Fitting a nanobody to a mixed charged and hydrophobic surface

A surface that interleaves charged and hydrophobic side chains poses a double problem: a binder must cover the nonpolar groups without stripping water from charges that it cannot pair. Here that surface belongs to a PIN-like domain-containing protein from Gammaproteobacteria, and the binder is a nanobody of 115 residues. All structures and effects on binding described here are computed predictions, not measurements.

Target sequence: MEKETWCFIDFENLPSALEYAIGNNYARILVFLGSQQKINIDLTKLTKVEVIQIEGVGKNNLDFHLIYYLGKCQINAGNHVDFAVFSKDTGWDRLIKFIQKEGRTCQRITRTTGSLKKAVPKAKLVPKANLVPNANLPIDVQAILEKLNNMNKAQRPKRVDRLTNHLQSIIRSLETTKTANQIVDIFKQQGLISVDGDSKVTYTI

Starting nanobody: QLQLVESGGGLVQAGGSMRLSCAASRNIIDMSMGWHRQAPGKQRELVAKILLWLPHAADSVKGRFTISRDNTKNTVYLQMNSLKVEDTAVYYCAAYNIFSGDYYWGQGTQVTVSS

Predicted starting complex, target first:
């Protein structure tokens, strides 16, 4: 039986966990938002992500609701499912130990760096990363963008000639008739990158 | 275990409006409800979804399509305004149990937008 992991994100406590989780191999992602938070992500394109916005305010209000949902998932999820709770709050550790005694793999995760991660528009950087929707791109261009987004952001080409060379490598692995220069033009036209007068590339993705 | 029945599809002129309904055989309060569509030769795409009272719509239909739910009637709606020929597709209601991971699908209803 293939194992899969569902992650539960306390977005108030560890907002960076969403970008991390989307970039990793989680089968389902449940994001818990406080009443004053919002994320600017097209959830119709990220079908493994469910957003649960908790109404009201109060000490530990989000934690109490998250625990309620976690308990219902514990009862209903199949035996092949493992749980990951994204929170810096060590108060979870005793509950997690209880869940482990019930036979469910479950861990608390506090680190959202240092692994192979897919870049995702950050939810707390609400407006600019999502101004140009990916849904309007041709399928082959979407595939190329996906491969570029799989890079560590620090490793992204910073000059247009280097980006072009990297795209040529990506294109060789895909079925497309577009050239690397055409892809760069599409990215510029769609606002996914900007190129300044010194050939420096700025990514909005 | 959960049956979904769509209604309200048909033929409509471009610029017109249409409302789809999806009746569920039991309460849907713990479900993420969605409308998907599949045009000929295209992949099925999620156009709108709602969990609890928080709706989401795809950018291609944002501002024109509104998803809503009435939990007392176990029904989900898709209000489609300013319809375009590109909206022509089979529309499917879907339910996703966020606690079990199970998916349930309706049979689909045809929406045809004529120019």
């Amino acid at each position: 039986m293939e194992k899969e992991t569902w992650c539960f994100i306390d977005f108030e406590n560890l907002p960076s966990a969403l970008e991390y989780a989307i970039g990793n191999n989680y089968a389902r992602i449940l994001v818990f938002l406080g009443s004053q938070q919002k994320i600017n992500i097209d959830l119709t394109k990220l079908t493994k992500v469910e957003v649960i916005q908790i109404e009201g305010v109060g000490k530990n209000n989000l934690d109490f609701h998250l625990i309620y949902y976690l308990g219902k998932c514990q009862i209903n999820a199949g035996n092949h499912v493992d749980f990951a709770v994204f929170s810096k709050d060590t108060g979870w550790d005793r509950l997690i130990k209880f869940i482990q005694k019930e036979g469910r793999t479950c861990q608390r995760i506090t680190r959202t760096t240092g692994s192979l991660k897919k870049a995702v528009p950050k939810a707390k950087l609400v407006p600019k990363a999502n101004l140009v929707p990916n849904a309007n791109l041709p399928i082959d261009v979407q595939a190329i963008l996906e491969k570029l987004n799989n890079m560590n952001k620090a490793q992204r080409p910073k000059r247009v000639d280097r980006l072009t060379n990297h795209l040529q490598s990506i294109i060789r692995s895909l079925e497309t008739t577009k050239t690397a220069n055409q892809i760069v033009d599409i990215f510029k036209q769609q606002g996914l990158i900007s190129v300044d007068g010194d050939s420096k590339v700025t990514y909005t993705i | 275990q959960l049956q979904l029945v769509e209604s309200g599809g048909g033929l409509v002129q471009a610029g017109g409006s249409m409302r789809l309904s999806c009746a569920a055989s039991r309460n849907i309060i713990d479900m993420s409800m969605g409308w998907h569509r599949q045009a000929p030769g295209k992949q099925r795409e999620l156009v709108a979804k709602i969990l609890l009272w928080l709706p989401h719509a795809a950018d291609s239909v944002k501002g024109r399509f509104t998803i809503s739910r009435d939990n007392t009637k176990n029904t989900v709606y898709l209000q489609m305004n300013s319809l375009k020929v590109e909206d022509t597709a089979v529309y499917y209601c879907a339910a996703y149990n966020i606690f079990s991971g199970d998916y349930y699908w309706g049979q689909g209803t045809q929406v045809t937008v004529s120019s």

Numbering is sequential along each chain and follows no antibody scheme. The nanobody's CDR1 and CDR2 loops meet a target strand running from V49 to Q53, while CDR3 reaches the target's R28 and a helix bearing Y69, K72, C73 and N76. Each variant carries substitutions in the nanobody and is compared with the baseline, the best design up to that point.

1. S32H replaces a CDR1 serine that hydrogen-bonds to target E50. Much weaker binding is computed for this variant, and the baseline stands. The nanobody can no longer be placed with confidence, so the histidine's contacts are unknown. Its ring may be too large for a space that suits a hydroxyl.

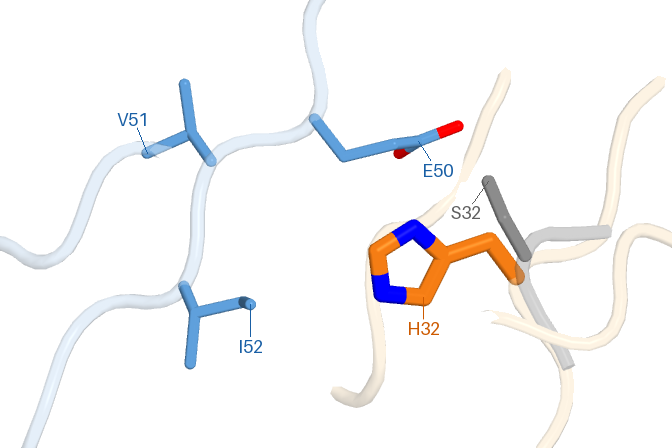
S32H is shown beside target E50, V51 and I52, with the old side chain gray, the new one orange and target residues blue. Each close-up shows one of several predicted models, with close polar atoms joined by dashes; the text counts only contacts that most of the models share.

2. I98E changes a CDR3 isoleucine that rests against target E50 and Y69. According to the structural model, the substitution greatly decreases binding, so I98 stays. No reliable arrangement of the complex emerges. A carboxylate here would plausibly both forfeit nonpolar contact and repel target E50.

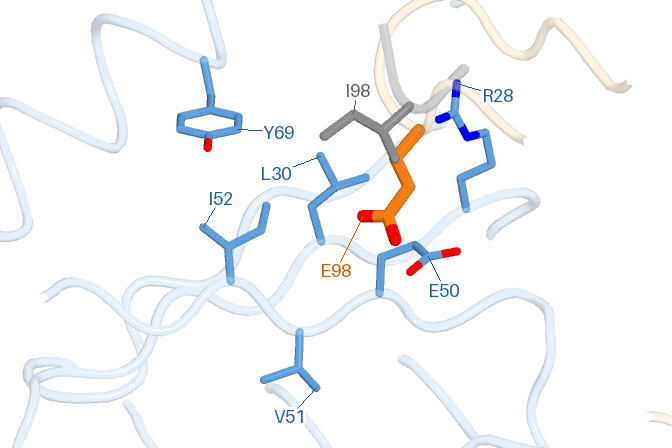
I98E is shown with target R28, L30, E50 and Y69.

3. L52Q alters a CDR2 leucine that only grazes target I52 and Y69. This variant's predicted binding is stronger than the baseline's, and Q52 is carried forward. The glutamine lightly contacts target I52, Q53 and Y69, while the nanobody shifts and its L51 loses its packing against target I52. The contacts do not explain the gain, although an amide may suit a partly exposed position.

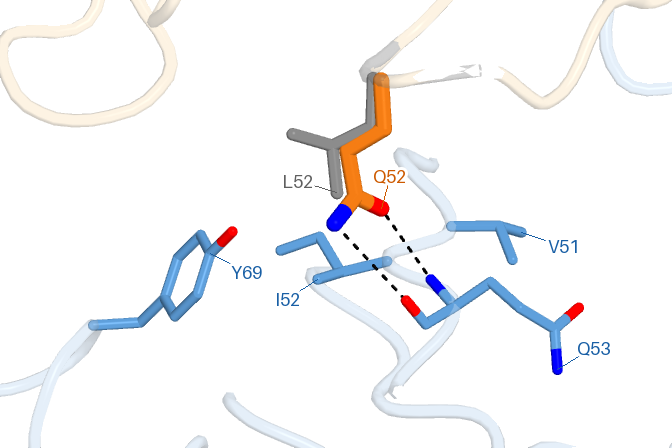
L52Q is shown near target V51, I52, Q53 and Y69.

4. Q52V exchanges that glutamine, with its glancing contacts to target I52, Q53 and Y69, for a short branched residue. Weaker binding is computed, and Q52 remains. In the shifted complex, valine finds no lasting partner. With leucine and valine both ranking below glutamine, the position appears to prefer length and polarity.

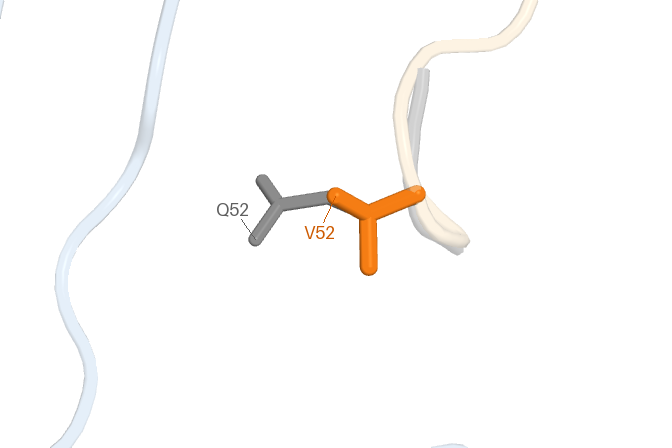
Q52V is shown with no target residue close enough to draw.

5. I98Q/G101N changes two CDR3 residues: the isoleucine now lying against target Y69 and a glycine that skims target W6 and R28. The model predicts a large decrease in binding, and neither substitution is kept. It offers no dependable structure to inspect. Lost hydrophobic contact, crowding at the glycine position or both could be responsible.

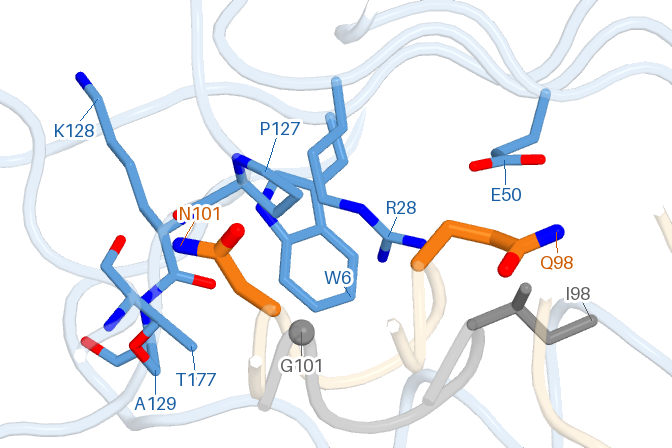
I98Q/G101N is shown with target residues including W6, R28 and E50.

6. L51Y/Y96W replaces a CDR2 leucine in marginal contact with target E50, V51 and I52, and a CDR3 tyrosine that lies against target R28 and E50 and hydrogen-bonds to the former. Predicted binding is far stronger than the baseline's, and this variant takes its place. As the nanobody resettles, Y51 packs against target E50, I52 and Y69 and hydrogen-bonds to that tyrosine. W96 retains the old packing without the hydrogen bond. The new contacts of Y51 offer a plausible explanation, but neither substitution is tested alone.

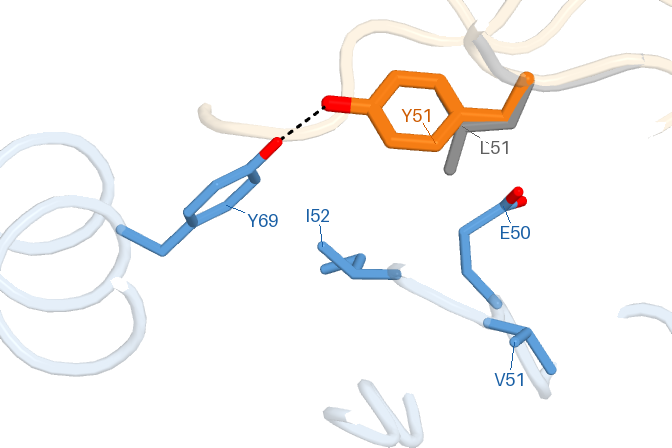
L51Y is shown with target E50, V51, I52 and Y69.

7. K49D/S100D introduces two acids. In CDR2, K49 touches target L43, hydrogen-bonds to the backbone of target V49 and forms a salt bridge with target E50; in CDR3, S100 rests on target N76. Far weaker binding is computed, and the pair is dropped. No trustworthy placement results. Reversing the charge opposite target E50 probably turns attraction into repulsion, though D100 may also contribute.

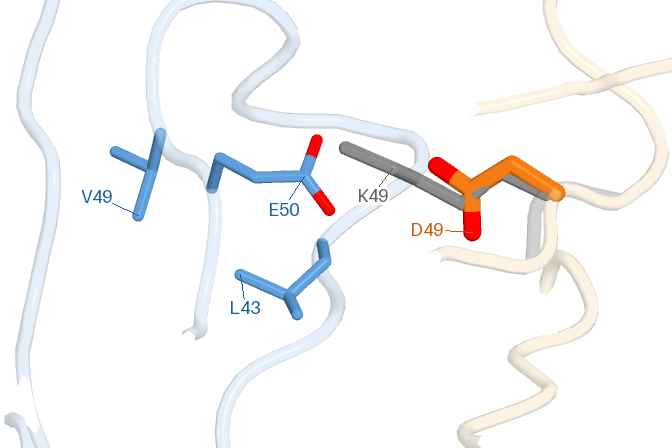
K49D is shown beside target L43, V49 and E50.

8. M31Y changes a CDR1 methionine that has no persistent contact with the target. According to the model, binding is essentially unaffected, and M31 is retained. The nanobody moves, but the tyrosine also fails to engage the target, which probably accounts for the indifference.

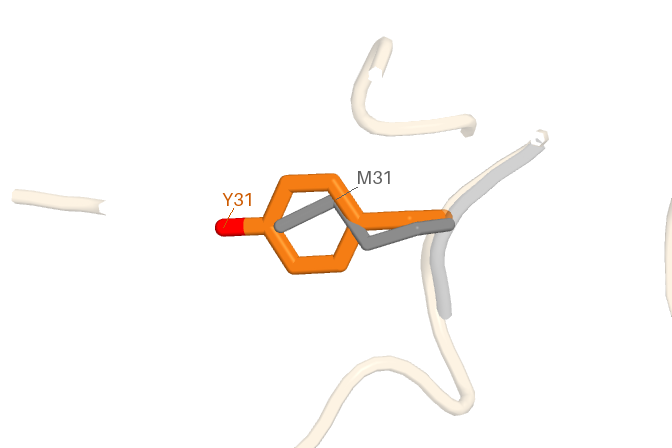
M31Y is shown without any target residue in drawing range.

9. I29K/F99G alters a CDR1 isoleucine lacking a steady target partner and a CDR3 phenylalanine seated on target Y69, K72, C73 and N76. This variant's predicted binding is weaker than that of the baseline, which stands. In the shifted complex K29 remains unengaged, and G99 only brushes the helix and nearby residues. Loss of the ring's broad contact is the likelier cause, although an indirect effect of K29 is possible.

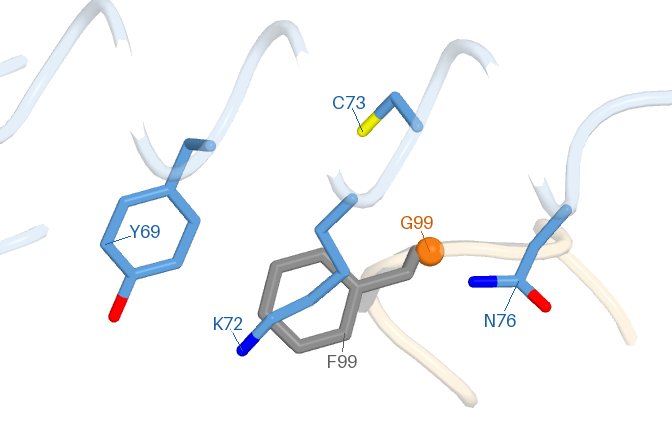
F99G is shown against target Y69, K72, C73 and N76.

10. W53N/W96L removes two tryptophans, one in CDR2 that leans on target E55 and one in CDR3 that covers target R28 and E50. Tighter binding is computed, and both substitutions enter the baseline. N53 makes no lasting contact, and L96 packs only against target E50. Lost contacts do not by themselves explain a gain; perhaps shedding bulk lets the nanobody, which shifts, sit more comfortably.

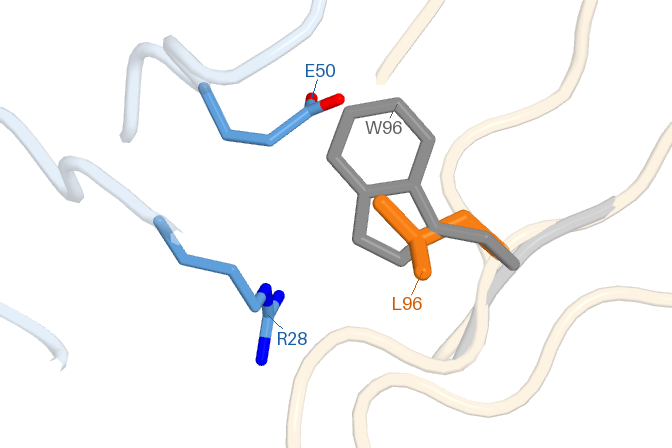
W96L is shown with target R28 and E50.

11. L96R/S100I replaces the leucine on target E50 and the serine on target N76. The structural model indicates decreased binding, so the baseline is unchanged. The complex rearranges, with I100 still touching target N76 and R96 lying against target R28 instead of pairing with the neighboring acid. Repulsion between the arginines is a reasonable inference, though the effect of I100 cannot be separated.

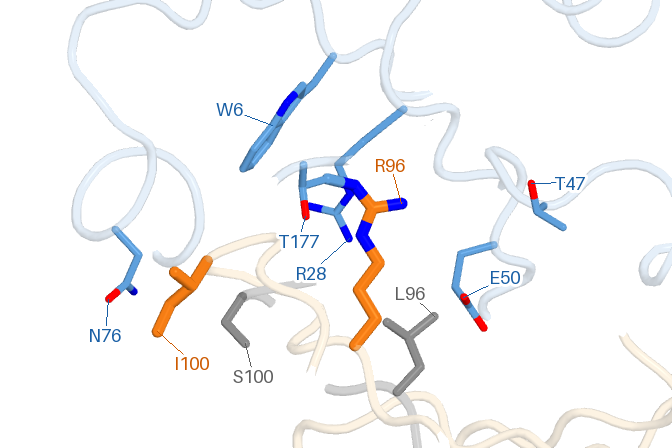
L96R/S100I is shown with target residues including R28, E50 and N76.

12. M31Y recurs on the present baseline, where the methionine still has no stable target contact. Predicted binding is on par with the baseline's, and M31 again stays. Despite a change in placement, Y31 gains no partner. Agreement across two backgrounds suggests that this side chain matters little to the interface.

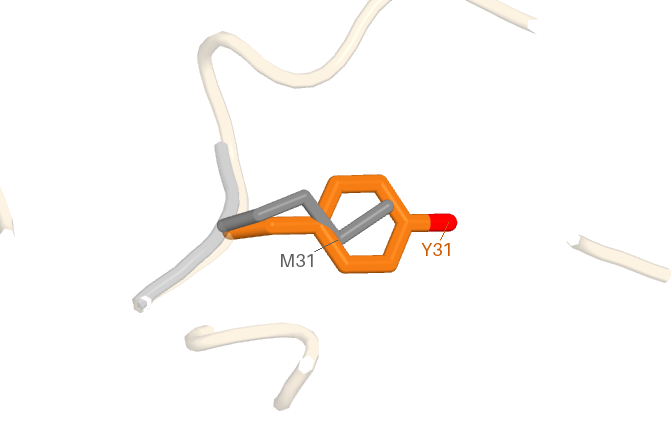
M31Y is shown with no target residue near enough to include.

13. N97D/F99G changes a CDR3 asparagine that grazes target R28, together with the phenylalanine on the target helix. The computed result is weaker binding, and neither is adopted. D97 forms no salt bridge with target R28, G99 makes only faint contacts, and L96 loses target E50 as the nanobody moves. A second decline involving F99G strengthens the case for the ring without isolating it.

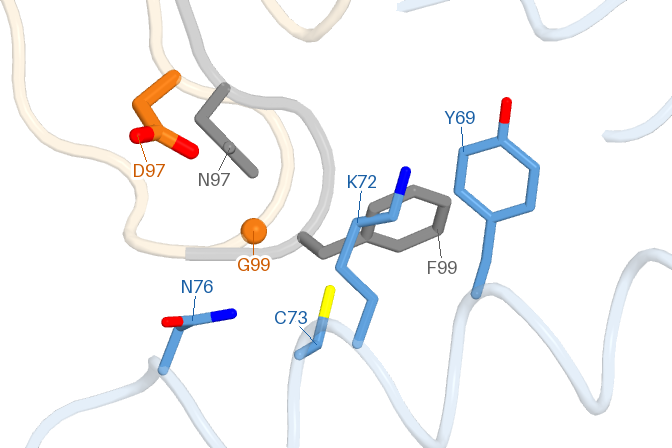
N97D/F99G is shown near target Y69, K72, C73 and N76.

14. Q52K/Y103T replaces the glutamine, which now hydrogen-bonds to the backbone of target Q53, and a CDR3 tyrosine with no regular target contact. In the model, binding is about the same, and the baseline holds. K52 hydrogen-bonds to target Y69 in an adjusted complex, while T103 stays unengaged. One polar contact seems to stand in for another, consistent with a preference for a long polar residue at position 52.

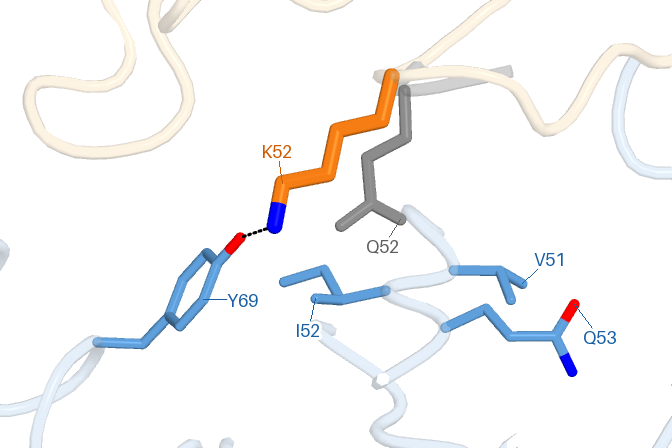
Q52K is shown beside target V51, I52, Q53 and Y69.

15. S32Y/F99E alters the serine bonded to target E50 and the phenylalanine spanning target Y69, K72, C73 and N76. This variant's predicted binding is far weaker than the baseline's, and it is set aside. Y32 presses on target E50 and hydrogen-bonds to the backbone of target V51. E99 gains a salt bridge to target K72 and a hydrogen bond to target N76, but no longer packs against the other two helix residues. The nanobody also shifts, and its K49 loses the salt bridge to target E50. The new polar bonds apparently cannot repay these losses.

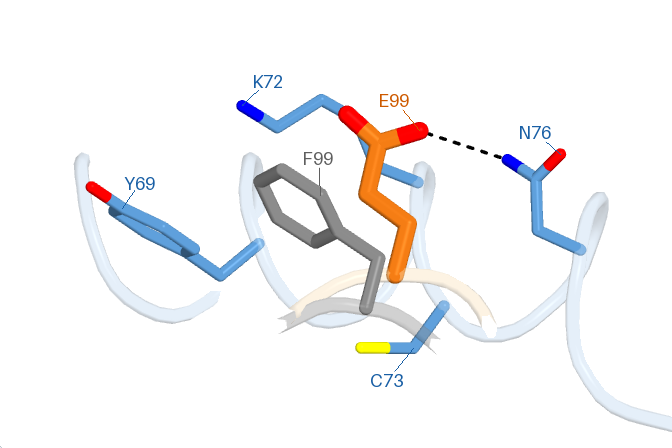
F99E is shown with target Y69, K72, C73 and N76.

16. Y103P puts proline in place of the CDR3 tyrosine that lacks a steady target partner. Computed binding is essentially unaltered, and Y103 is kept. P103 is likewise unengaged, although a shift brings the nanobody's Q52 against target I52 and Q53. Position 103 seems tolerant because it lies outside the contact surface.

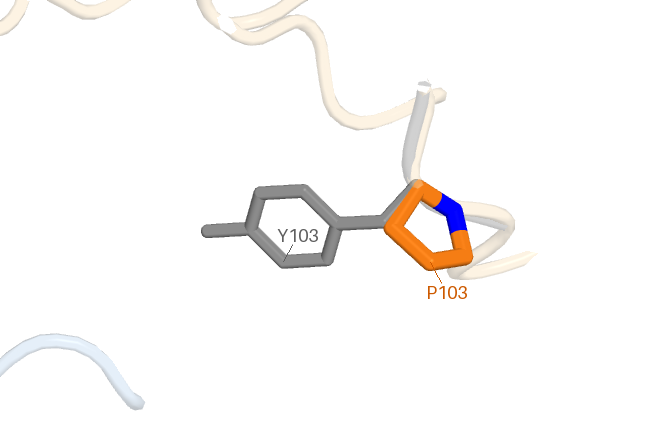
Y103P is shown with no target residue within drawing distance.

17. I98Y enlarges the isoleucine that packs against target E50 and Y69 and makes a backbone hydrogen bond to target R28. According to the model, binding decreases sharply, and I98 remains. The tyrosine preserves those contacts and adds target L30 and I52, so the contacts alone do not explain the loss. The larger ring may push the nanobody into a poorer overall fit.

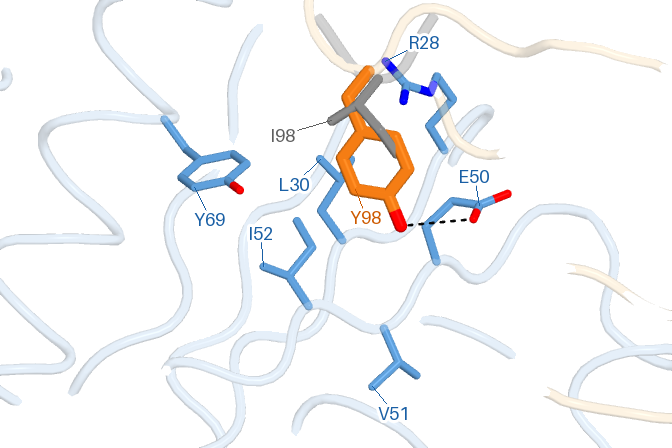
I98Y is shown among target R28, L30, E50, I52 and Y69.

18. G101R adds a long cationic side chain where glycine lightly touches target W6 and R28. Predicted binding is far weaker than the baseline's, and G101 is retained. R101 forms salt bridges with target E4 and D185, makes a backbone hydrogen bond to target K188 and lies against target W6 and R28. However, it brings its charge close to that arginine, and the nanobody's I98 loses target Y69 as the complex shifts. Repulsion and displacement probably outweigh the added bonds.

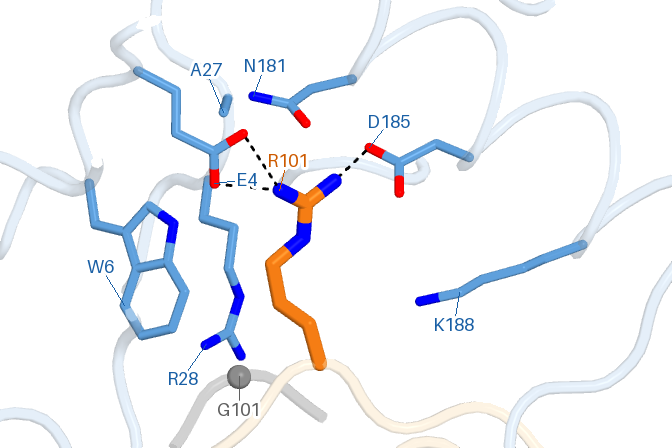
G101R is shown with target E4, W6, R28, D185 and K188.

The best design overall is variant 10, which differs from the start by L51Y/Q52 chemistry in CDR2 and two reductions in bulk, in full L51Y/L52Q/W53N/Y96L. Its predicted binding is far stronger than that of the starting nanobody, and its interface is modelled with confidence.

Final nanobody: QLQLVESGGGLVQAGGSMRLSCAASRNIIDMSMGWHRQAPGKQRELVAKIYQNLPHAADSVKGRFTISRDNTKNTVYLQMNSLKVEDTAVYYCAALNIFSGDYYWGQGTQVTVSS

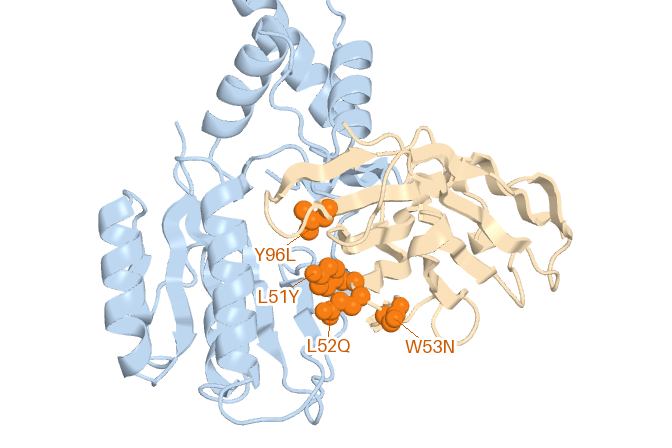
The whole final complex is shown with the target pale blue, the nanobody pale orange and the side chains that differ from the start as orange spheres.

The predictions favor a binder that surrounds target E50 with a small hydrogen-bond donor at position 32, a positive charge at 49 and moderately sized aliphatic residues at 96 and 98. Along the target helix they favor aromatic rings: Y51 links target I52 and Y69, and F99 covers the helix face, with S100 beside it. Position 52 does best with a long polar side chain, and 101 with glycine. Support is most direct at binder positions 32, 52, 98 and 101; the other preferences rest on paired substitutions. The nanobody's L46, L54, H56 and A58 add untested packing around target L43, T44 and V51, whereas its positions 31 and 103 appear tolerant.

The predictions disfavor acids facing target E50, arginines beside target R28, removal of the ring at binder position 99 and extra bulk at 32, 98 or 101. On this surface, they favor preserving the central fit over adding contacts that disturb it.